# Shaping a nanobody against a four-helix bundle

A phenylalanine stood out from one helix of our target, its aromatic ring surrounded by aliphatic and charged neighbors. The target was a four-helix bundle protein from the Bacillus cereus group, and the binder was a nanobody.

The target sequence: MIDVKDPVFISYCESLIDKTYKILPLYEEKNVGLASNIESLVIEVFGLHRVIDKLRLSAEYVTLVSTLKALEIYIKEDVISHREIKREVFKCIGLIKKIREVAMQSGE

The starting nanobody: EVQLQASGGGLVQAGGSLRLSCAASRSLLSMELMGWYRQAPGKQRELVASIFNDGVTYYPDSVKGRFAISRDNAENTVYLQMNSLKPEDTAVYYCNTFTKGGRAFWGQGTQVTVSS

The two are predicted to dock like this:
């Protein structure tokens, strides 16, 4: 069980933000691996609730997991515009930042 | 490999109620997270209710107190009870579920229209 006030978790949130940002250049270059990249990210983020039980009570976490999965589907079905992808990616980043912010406060 | 069938939408007057159903083709015991989402024209799909396999639920402030998610493991069905409906609740409603492995499946949408 990972403790949310552990500096490793805070640093891990930074890594998630970075991975989420990288969706944009992959989309812009029409990278054929984009959907698989998002799928891997969804699996990784979803698995966090098994090591940090309190994430299941977090609106930001549940929304993040579901938004990333919706993005994967939209990419596979080619039903989303560049503007819409940017909006969703920045939404996900904001959610991760909020999760990190709550974790830092709980560590006090 | 999991099929989700959403139903129960329709036209209702403001202040009214609807109950949405999402029937799963497999046991809900194999699912870790189930949720209801909605999408209005020109807007992003948004979460309106979620439930984990241990019964922990979440609702955004916009629907908290008015919407209730539940599941019936014997019927393999997830429900969304929607009370005190407002015109702002008009949307296509979707259910989804995540397996223990993190695979997710979406049902087809059901239209909810709330007239003022």
């Amino acid at each position: 069980m990972i403790d949310v006030k552990d500096p490793v978790f805070i640093s891990y949130c930074e890594s998630l933000i970075d991975k989420t940002y990288k969706i944009l250049p992959l989309y812009e270059e029409k990278n054929v691996g984009l959907a698989s990249n998002i799928e891997s990210l969804v699996i990784e983020v979803f698995g966090l609730h098994r090591v940090i039980d309190k994430l299941r009570l977090s609106a930001e976490y549940v929304t993040l997991v579901s938004t990333l999965k919706a993005l994967e589907i939209y990419i596979k079905e080619d039903v989303i515009s560049h503007r819409e992808i940017k909006r969703e990616v920045f939404k996900c980043i904001g959610l991760i930042k909020k999760i990190r912010e709550v974790a830092m406060q709980s560590g006090e | 490999e999991v099929q989700l069938q959403a139903s129960g939408g329709g036209l209702v007057q403001a202040g009214g109620s609807l109950r949405l159903s999402c029937a799963a083709s497999r046991s809900l015991l194999s699912m870790e997270l189930m949720g209801w989402y909605r999408q209005a024209p020109g807007k992003q799909r948004e979460l309106v209710a979620s439930i984990f396999n241990d019964g922990v639920t979440y609702y955004p402030d916009s629907v908290k107190g008015r919407f209730a998610i539940s599941r019936d493991n014997a019927e393999n069905t997830v429900y969304l009870q929607m009370n005190s409906l407002k015109p702002e609740d008009t949307a296509v409603y979707y259910c989804n579920t995540f397996t223990k492995g993190g695979r997710a499946f979406w049902g087809q949408g059901t239209q909810v229209t709330v007239s003022s």

Nothing was tested at the bench; the structures and all effects on binding were computed. Each mutant carried one substitution in the nanobody and was compared with the running best, initially the starting sequence, for which the model found no convincing docking. Numbering runs sequentially along each chain and follows no antibody scheme.

## Asn96 to Thr

We began with Asn96 to Thr, at the base of CDR3, with no reliable contacts to go on. Binding-wise, the variant was predicted to be unchanged. Its placement stayed uncertain, and we kept the starting sequence.

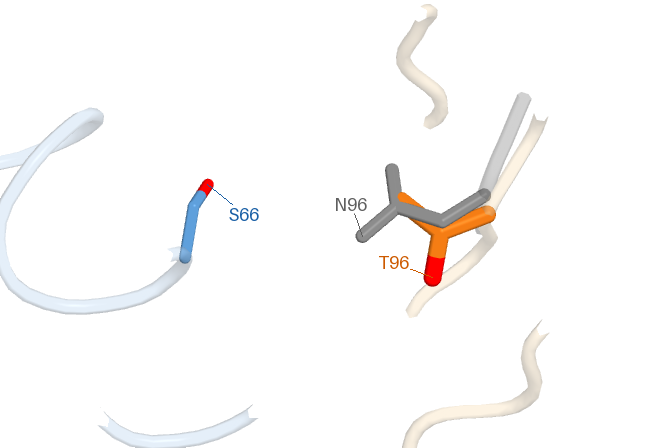
Asn96 to Thr near target Ser66, with the old side chain in gray, the new one in orange and the target in blue. These views use one predicted model apiece and draw its polar contacts as dashes; the text goes by what most predictions agree on, which may be fewer bonds.

## Gly101 to Asn

Gly101 to Asn added a polar side chain within CDR3, again at a position without known partners. It left the predicted hold on the target about as it was. There was still no dependable complex to interpret, and glycine stayed.

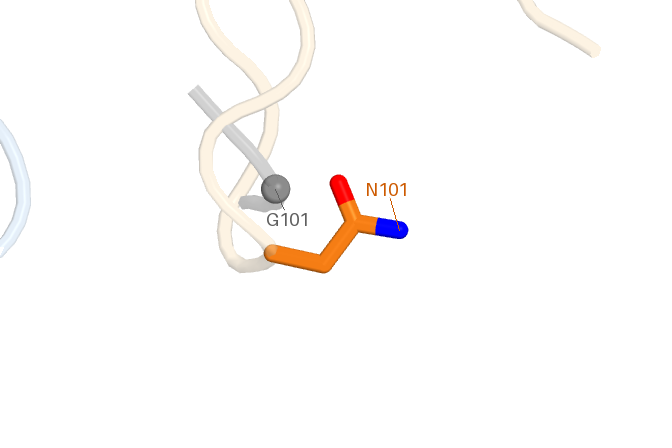
Gly101 to Asn, with no target residue near enough to be drawn.

## Phe52 to Trp

Phe52 to Trp enlarged a CDR2 aromatic whose contacts were likewise undefined. Once it was in the sequence, predicted affinity was higher, and this mutant became the running best.

The nanobody now docked convincingly. Trp52 lay against target Phe46, His49, Arg56 and Tyr61 and hydrogen-bonded to the backbone of target Arg56. Tryptophan offers a broader ring than phenylalanine and an NH donor, and together these probably anchored the complex.

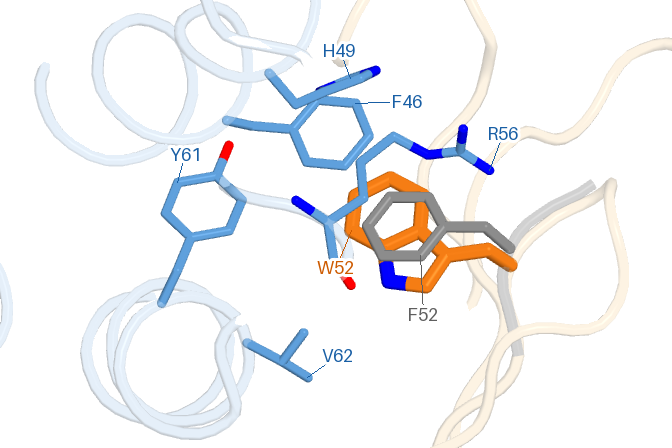
Phe52 to Trp among target Phe46, His49, Arg56, Tyr61 and Val62.

## Ala104 to Arg

Ala104, in CDR3, rested against target Lys69. When Ala104 to Arg was introduced, predicted binding was greatly weakened. The model could no longer place the nanobody reliably, so we kept alanine. A long, positive side chain beside a lysine may have brought both crowding and repulsion.

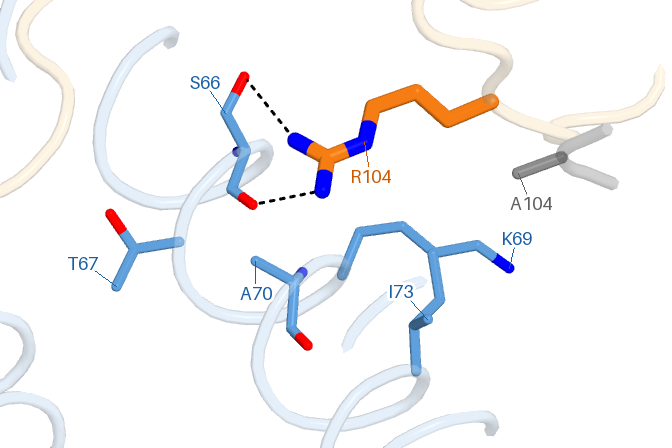
Ala104 to Arg beside target Ser66, Lys69, Ala70 and Ile73.

## Lys100 to Arg

Lys100 to Arg altered a CDR3 residue whose backbone hydrogen-bonded to target Arg50. The mutant was a comparable predicted hit to the running best and was not retained. The bond survived, as one might expect of a backbone interaction. Elsewhere, nanobody Gln44 reached target Arg87 and Glu88, without evident benefit.

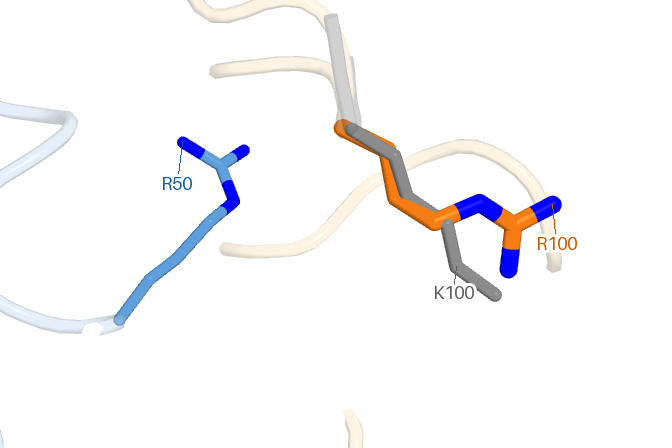
Lys100 to Arg near target Arg50.

## Gly102 to Ala

Gly102 to Ala added a methyl group where CDR3 only grazed target Ile43 and Phe46. Per the model, it probably did not alter affinity. Alanine did settle against both residues, but the added contact brought no clear advantage, and the running best kept its glycine.

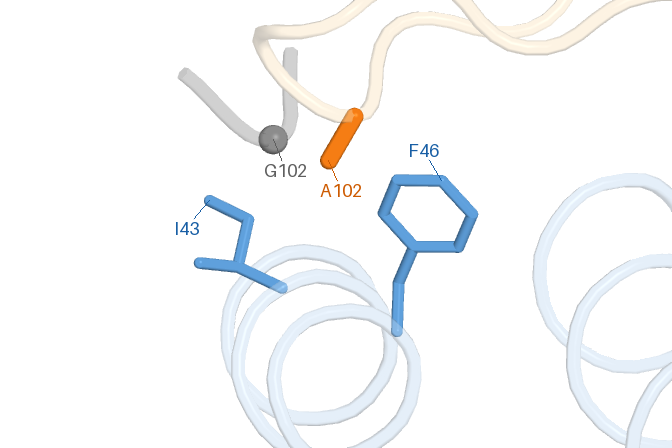
Gly102 to Ala facing target Ile43 and Phe46.

## Arg103 to Asn

Arg103 to Asn removed a charge from a CDR3 position with no lasting target contact. In predicted binding, the variant was essentially unchanged, and we left it behind. Asparagine found no partner either, which likely explained the indifference, although nanobody Gln44 again touched target Arg87.

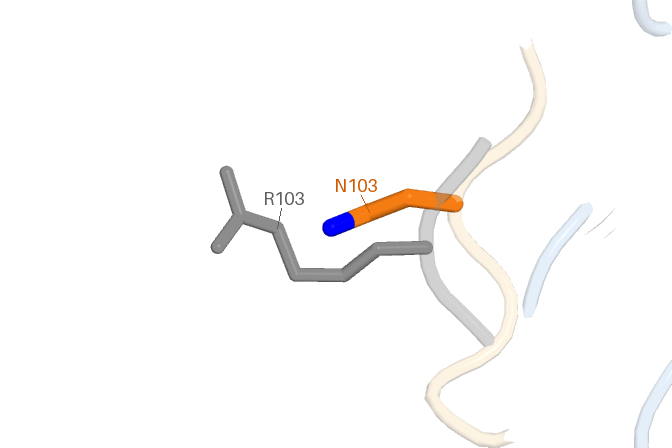
Arg103 to Asn, with no target residue within drawing range.

## Phe98 to Leu

Phe98, also in CDR3, pressed against target Phe46 and Val65. Phe98 to Leu left the modelled hold looser than that of the running best. Leucine kept target Phe46 and touched Lys69, but lost Val65. It may have fitted this hydrophobic patch less well than the flat ring, which we retained.

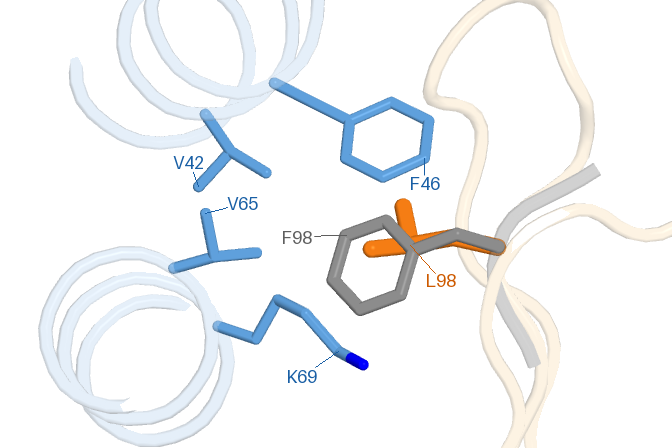
Phe98 to Leu amid target Val42, Phe46, Val65 and Lys69.

## Phe98 to Trp

Phe98 to Trp put a larger ring at that same contact with target Phe46 and Val65. With it in place, expected affinity was lower, so phenylalanine stayed. Tryptophan preserved both partners and added target Val42, so the contacts alone did not explain the loss.

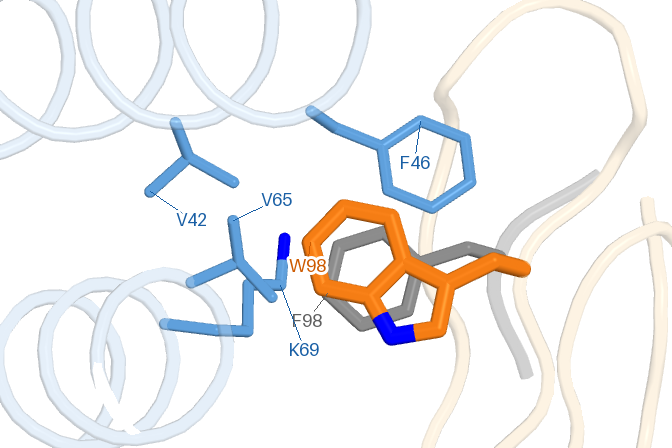
Phe98 to Trp amid target Val42, Phe46, Val65 and Lys69.

## Tyr58 to Ser

Tyr58, in CDR2, leaned on target Ala59. When Tyr58 to Ser was introduced, predicted binding was greatly improved, and the mutant became the running best.

Serine sat against target Leu57, and nanobody Ser50 now met target Val62. Removing the ring probably let CDR2 seat closer to the target. Nanobody Gln44 also engaged target Arg87 and Glu88, but those contacts had appeared before without a gain.

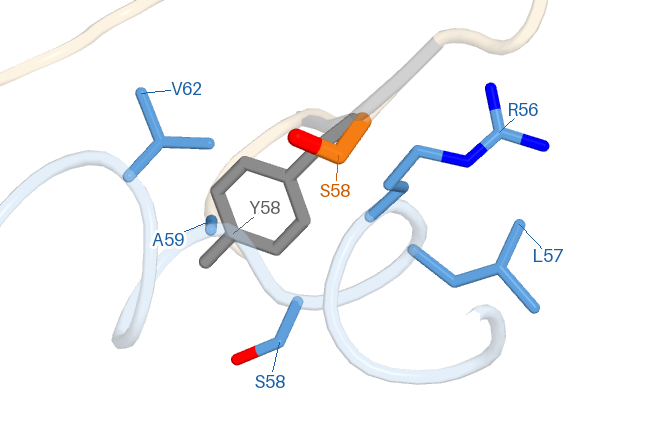
Tyr58 to Ser, with the old binder laid onto the new pose, beside target Arg56, Leu57, Ser58, Ala59 and Val62.

## Asp54 to Ser

Asp54 to Ser removed the CDR2 carboxylate that formed a salt bridge with target Arg56. The mutant was a weaker predicted hit than the running best. Serine, short and neutral, made no persistent contact, suggesting that the charge pair had contributed. We kept aspartate.

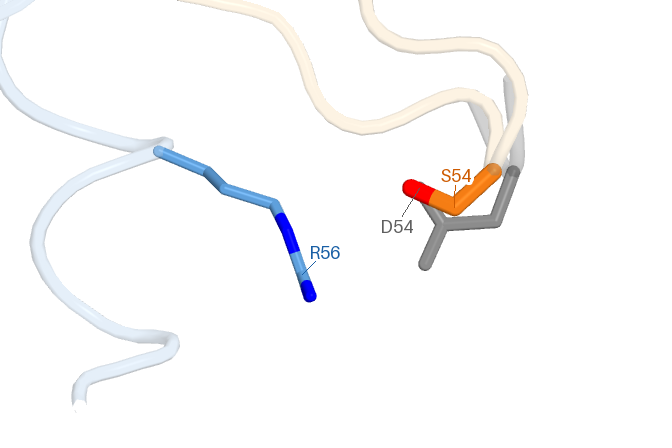
Asp54 to Ser opposite target Arg56.

## Ser58 to Phe

Ser58 to Phe placed a ring where the nanobody's serine touched target Leu57. Per the model, it probably lowered affinity by a large margin, and serine stayed.

Phenylalanine leaned on target Ala59, as tyrosine had. Nanobody Ser50 lost target Val62, and nanobody Val56 lost target Arg56 and Leu57; a new hydrogen bond from nanobody Asn96 to target Ser66 did not compensate. Both aromatics thus seemed to prop CDR2 away from the surface.

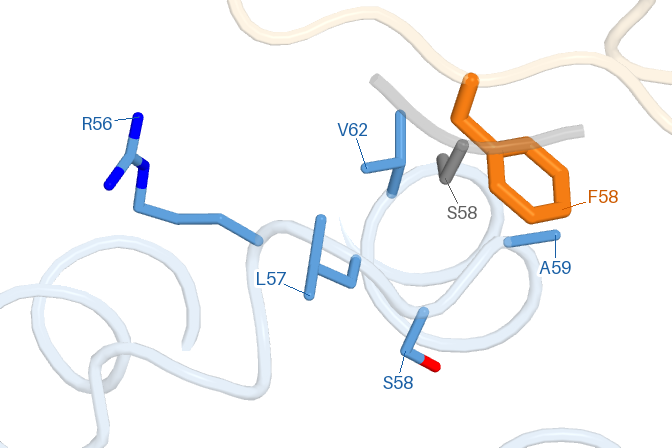
Ser58 to Phe beside target Arg56, Leu57, Ser58, Ala59 and Val62.

## Val56 to Tyr

Val56 to Tyr enlarged a CDR2 side chain nestled against target Arg56 and Leu57. Binding-wise, the variant was predicted to be impaired, and we dropped it. Tyrosine touched the same two residues, leaving the cause unclear; its bulk may simply have fitted less comfortably.

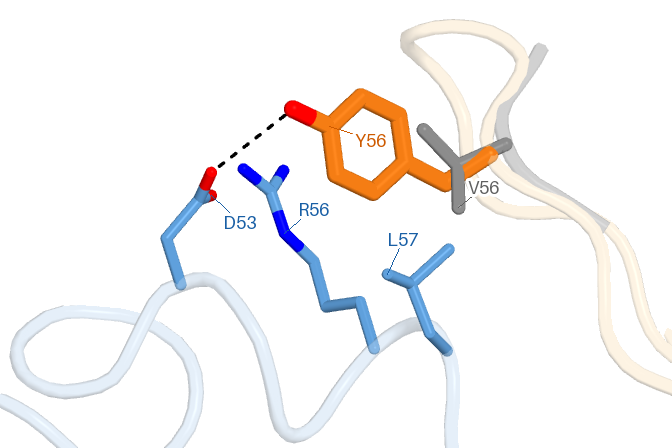
Val56 to Tyr near target Asp53, Arg56 and Leu57.

## Lys100 to Arg

We returned to Lys100 to Arg, now with Ser58 in the nanobody and the lysine's backbone still bonded to target Arg50. It left the computed hold as it was. Arginine made the same bond, which apparently did not depend on the side chain, and lysine stayed.

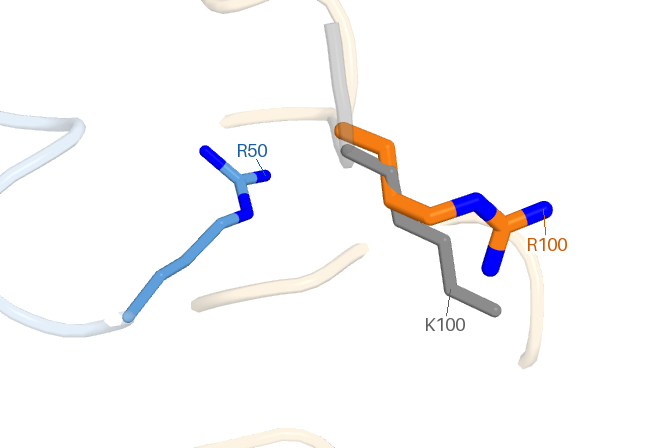
Lys100 to Arg alongside target Arg50.

## Phe98 to Ile

By now nanobody Phe98 contacted target Phe46, Val65, Ser66 and Lys69. Once Phe98 to Ile was in the sequence, predicted affinity was about the same, and we did not adopt it.

Isoleucine kept only target Phe46 and Lys69. The backbone of nanobody Gly102 gained a hydrogen bond to target Lys69, perhaps compensating, while nanobody Val56 lost target Leu57. Leucine had fared worse with the same partners, but in an earlier background, so we could not ascribe the difference to shape alone.

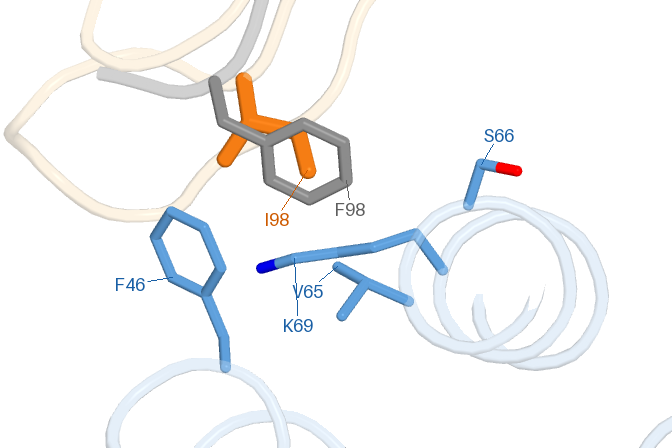
Phe98 to Ile amid target Phe46, Val65, Ser66 and Lys69.

## Ser50 to Phe

Nanobody Ser50, in CDR2, touched target Val62. When Ser50 to Phe was introduced, modelled binding was sharply weakened, and we kept serine.

The ring reached target Arg56, Leu57, Ser58, Ala59 and Val62. Yet nanobody Val56 lost both its partners, and nanobody Phe98 lost target Lys69. The phenylalanine likely acted as a wedge, making its own contacts at the expense of the wider fit.

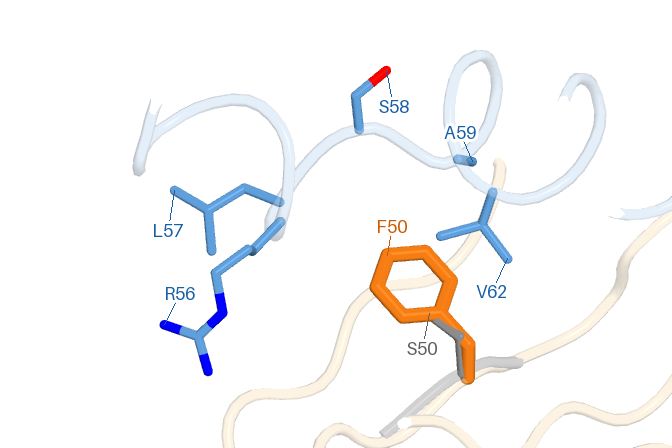
Ser50 to Phe against target Arg56, Leu57, Ser58, Ala59 and Val62.

## Ala104 to Ser

Ala104 to Ser added a hydroxyl at the CDR3 contact with target Lys69. The model made this a comparable hit to the running best, so alanine stayed. Serine preserved the contact. Taken with the arginine mutant, this suggested that the position accommodated small, uncharged side chains.

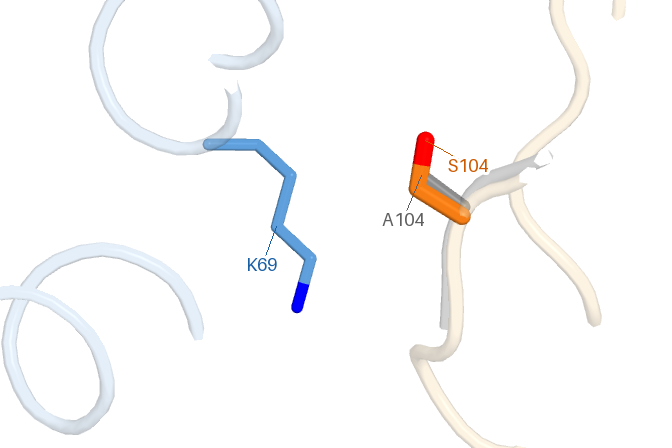
Ala104 to Ser beside target Lys69.

## Gly102 to Ala

We revisited Gly102 to Ala, with the nanobody's glycine now just brushing target Phe46 and Lys69. Per the model, it probably boosted affinity, and the mutant became the running best.

Alanine fitted against target Ile43 and Phe46, and its backbone hydrogen-bonded to target Lys69. Nanobody Ser58 gained target Ala59, while nanobody Glu32 lost a hydrogen bond to target His49. This substitution had been neutral before Tyr58 to Ser, so the reseated interface may have let the methyl group and backbone bond work together.

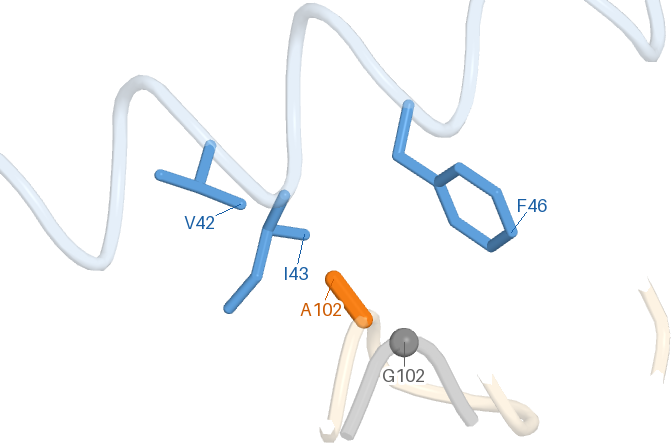
Gly102 to Ala facing target Val42, Ile43 and Phe46.

## Lys100 to Arg

In this background, nanobody Lys100 had no stable target contact. Binding-wise, the Lys100 to Arg variant was predicted to be unchanged. Arginine brought its positive charge near target Arg50, with no attraction to offer and no clear penalty, and lysine stayed.

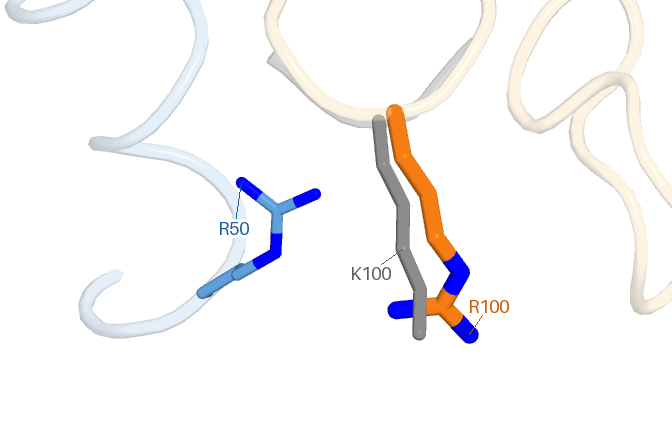
Lys100 to Arg close to target Arg50.

## What this target wants from a binder

The best design overall carried Phe52 to Trp, Tyr58 to Ser and Gly102 to Ala. It docked confidently and was predicted to bind far better than the start.

The final nanobody: EVQLQASGGGLVQAGGSLRLSCAASRSLLSMELMGWYRQAPGKQRELVASIWNDGVTSYPDSVKGRFAISRDNAENTVYLQMNSLKPEDTAVYYCNTFTKGARAFWGQGTQVTVSS

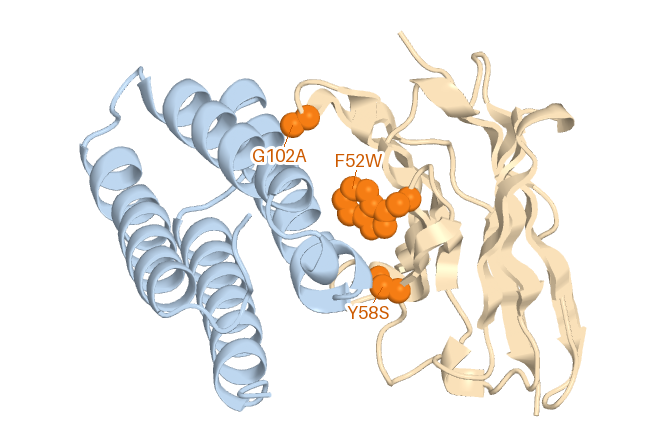
The final complex, with the target in pale blue, the binder in pale orange and the side chains that differ from the start as orange spheres.

Target Phe46 was the hub, surrounded by nanobody Glu32, Leu33, Trp52, Phe98 and Ala102. Here the predictions favored tryptophan at nanobody position 52, for its broad ring and hydrogen bond, and alanine at 102 once Ser58 was present. At 98 they favored a medium-sized hydrophobic residue: phenylalanine, later matched by isoleucine, whereas leucine and tryptophan had fallen short.

Around that hub, the model favored an acid at nanobody position 54 to pair with target Arg56. Nanobody Glu32 similarly paired with target Arg50, and framework residues Tyr37, Gln44 and Leu47 extended the interface, though none of these four was varied. Positions 100 and 103 tolerated the substitutions we tried.

Finally, the predictions favored compact side chains facing the target's stretch from Arg56 to Val62, namely serine at nanobody positions 50 and 58 and valine at 56, and a small, neutral residue at 104 beside target Lys69. They argued against aromatic rings at 50, 56 and 58, arginine at 104, and giving up the salt bridge at 54.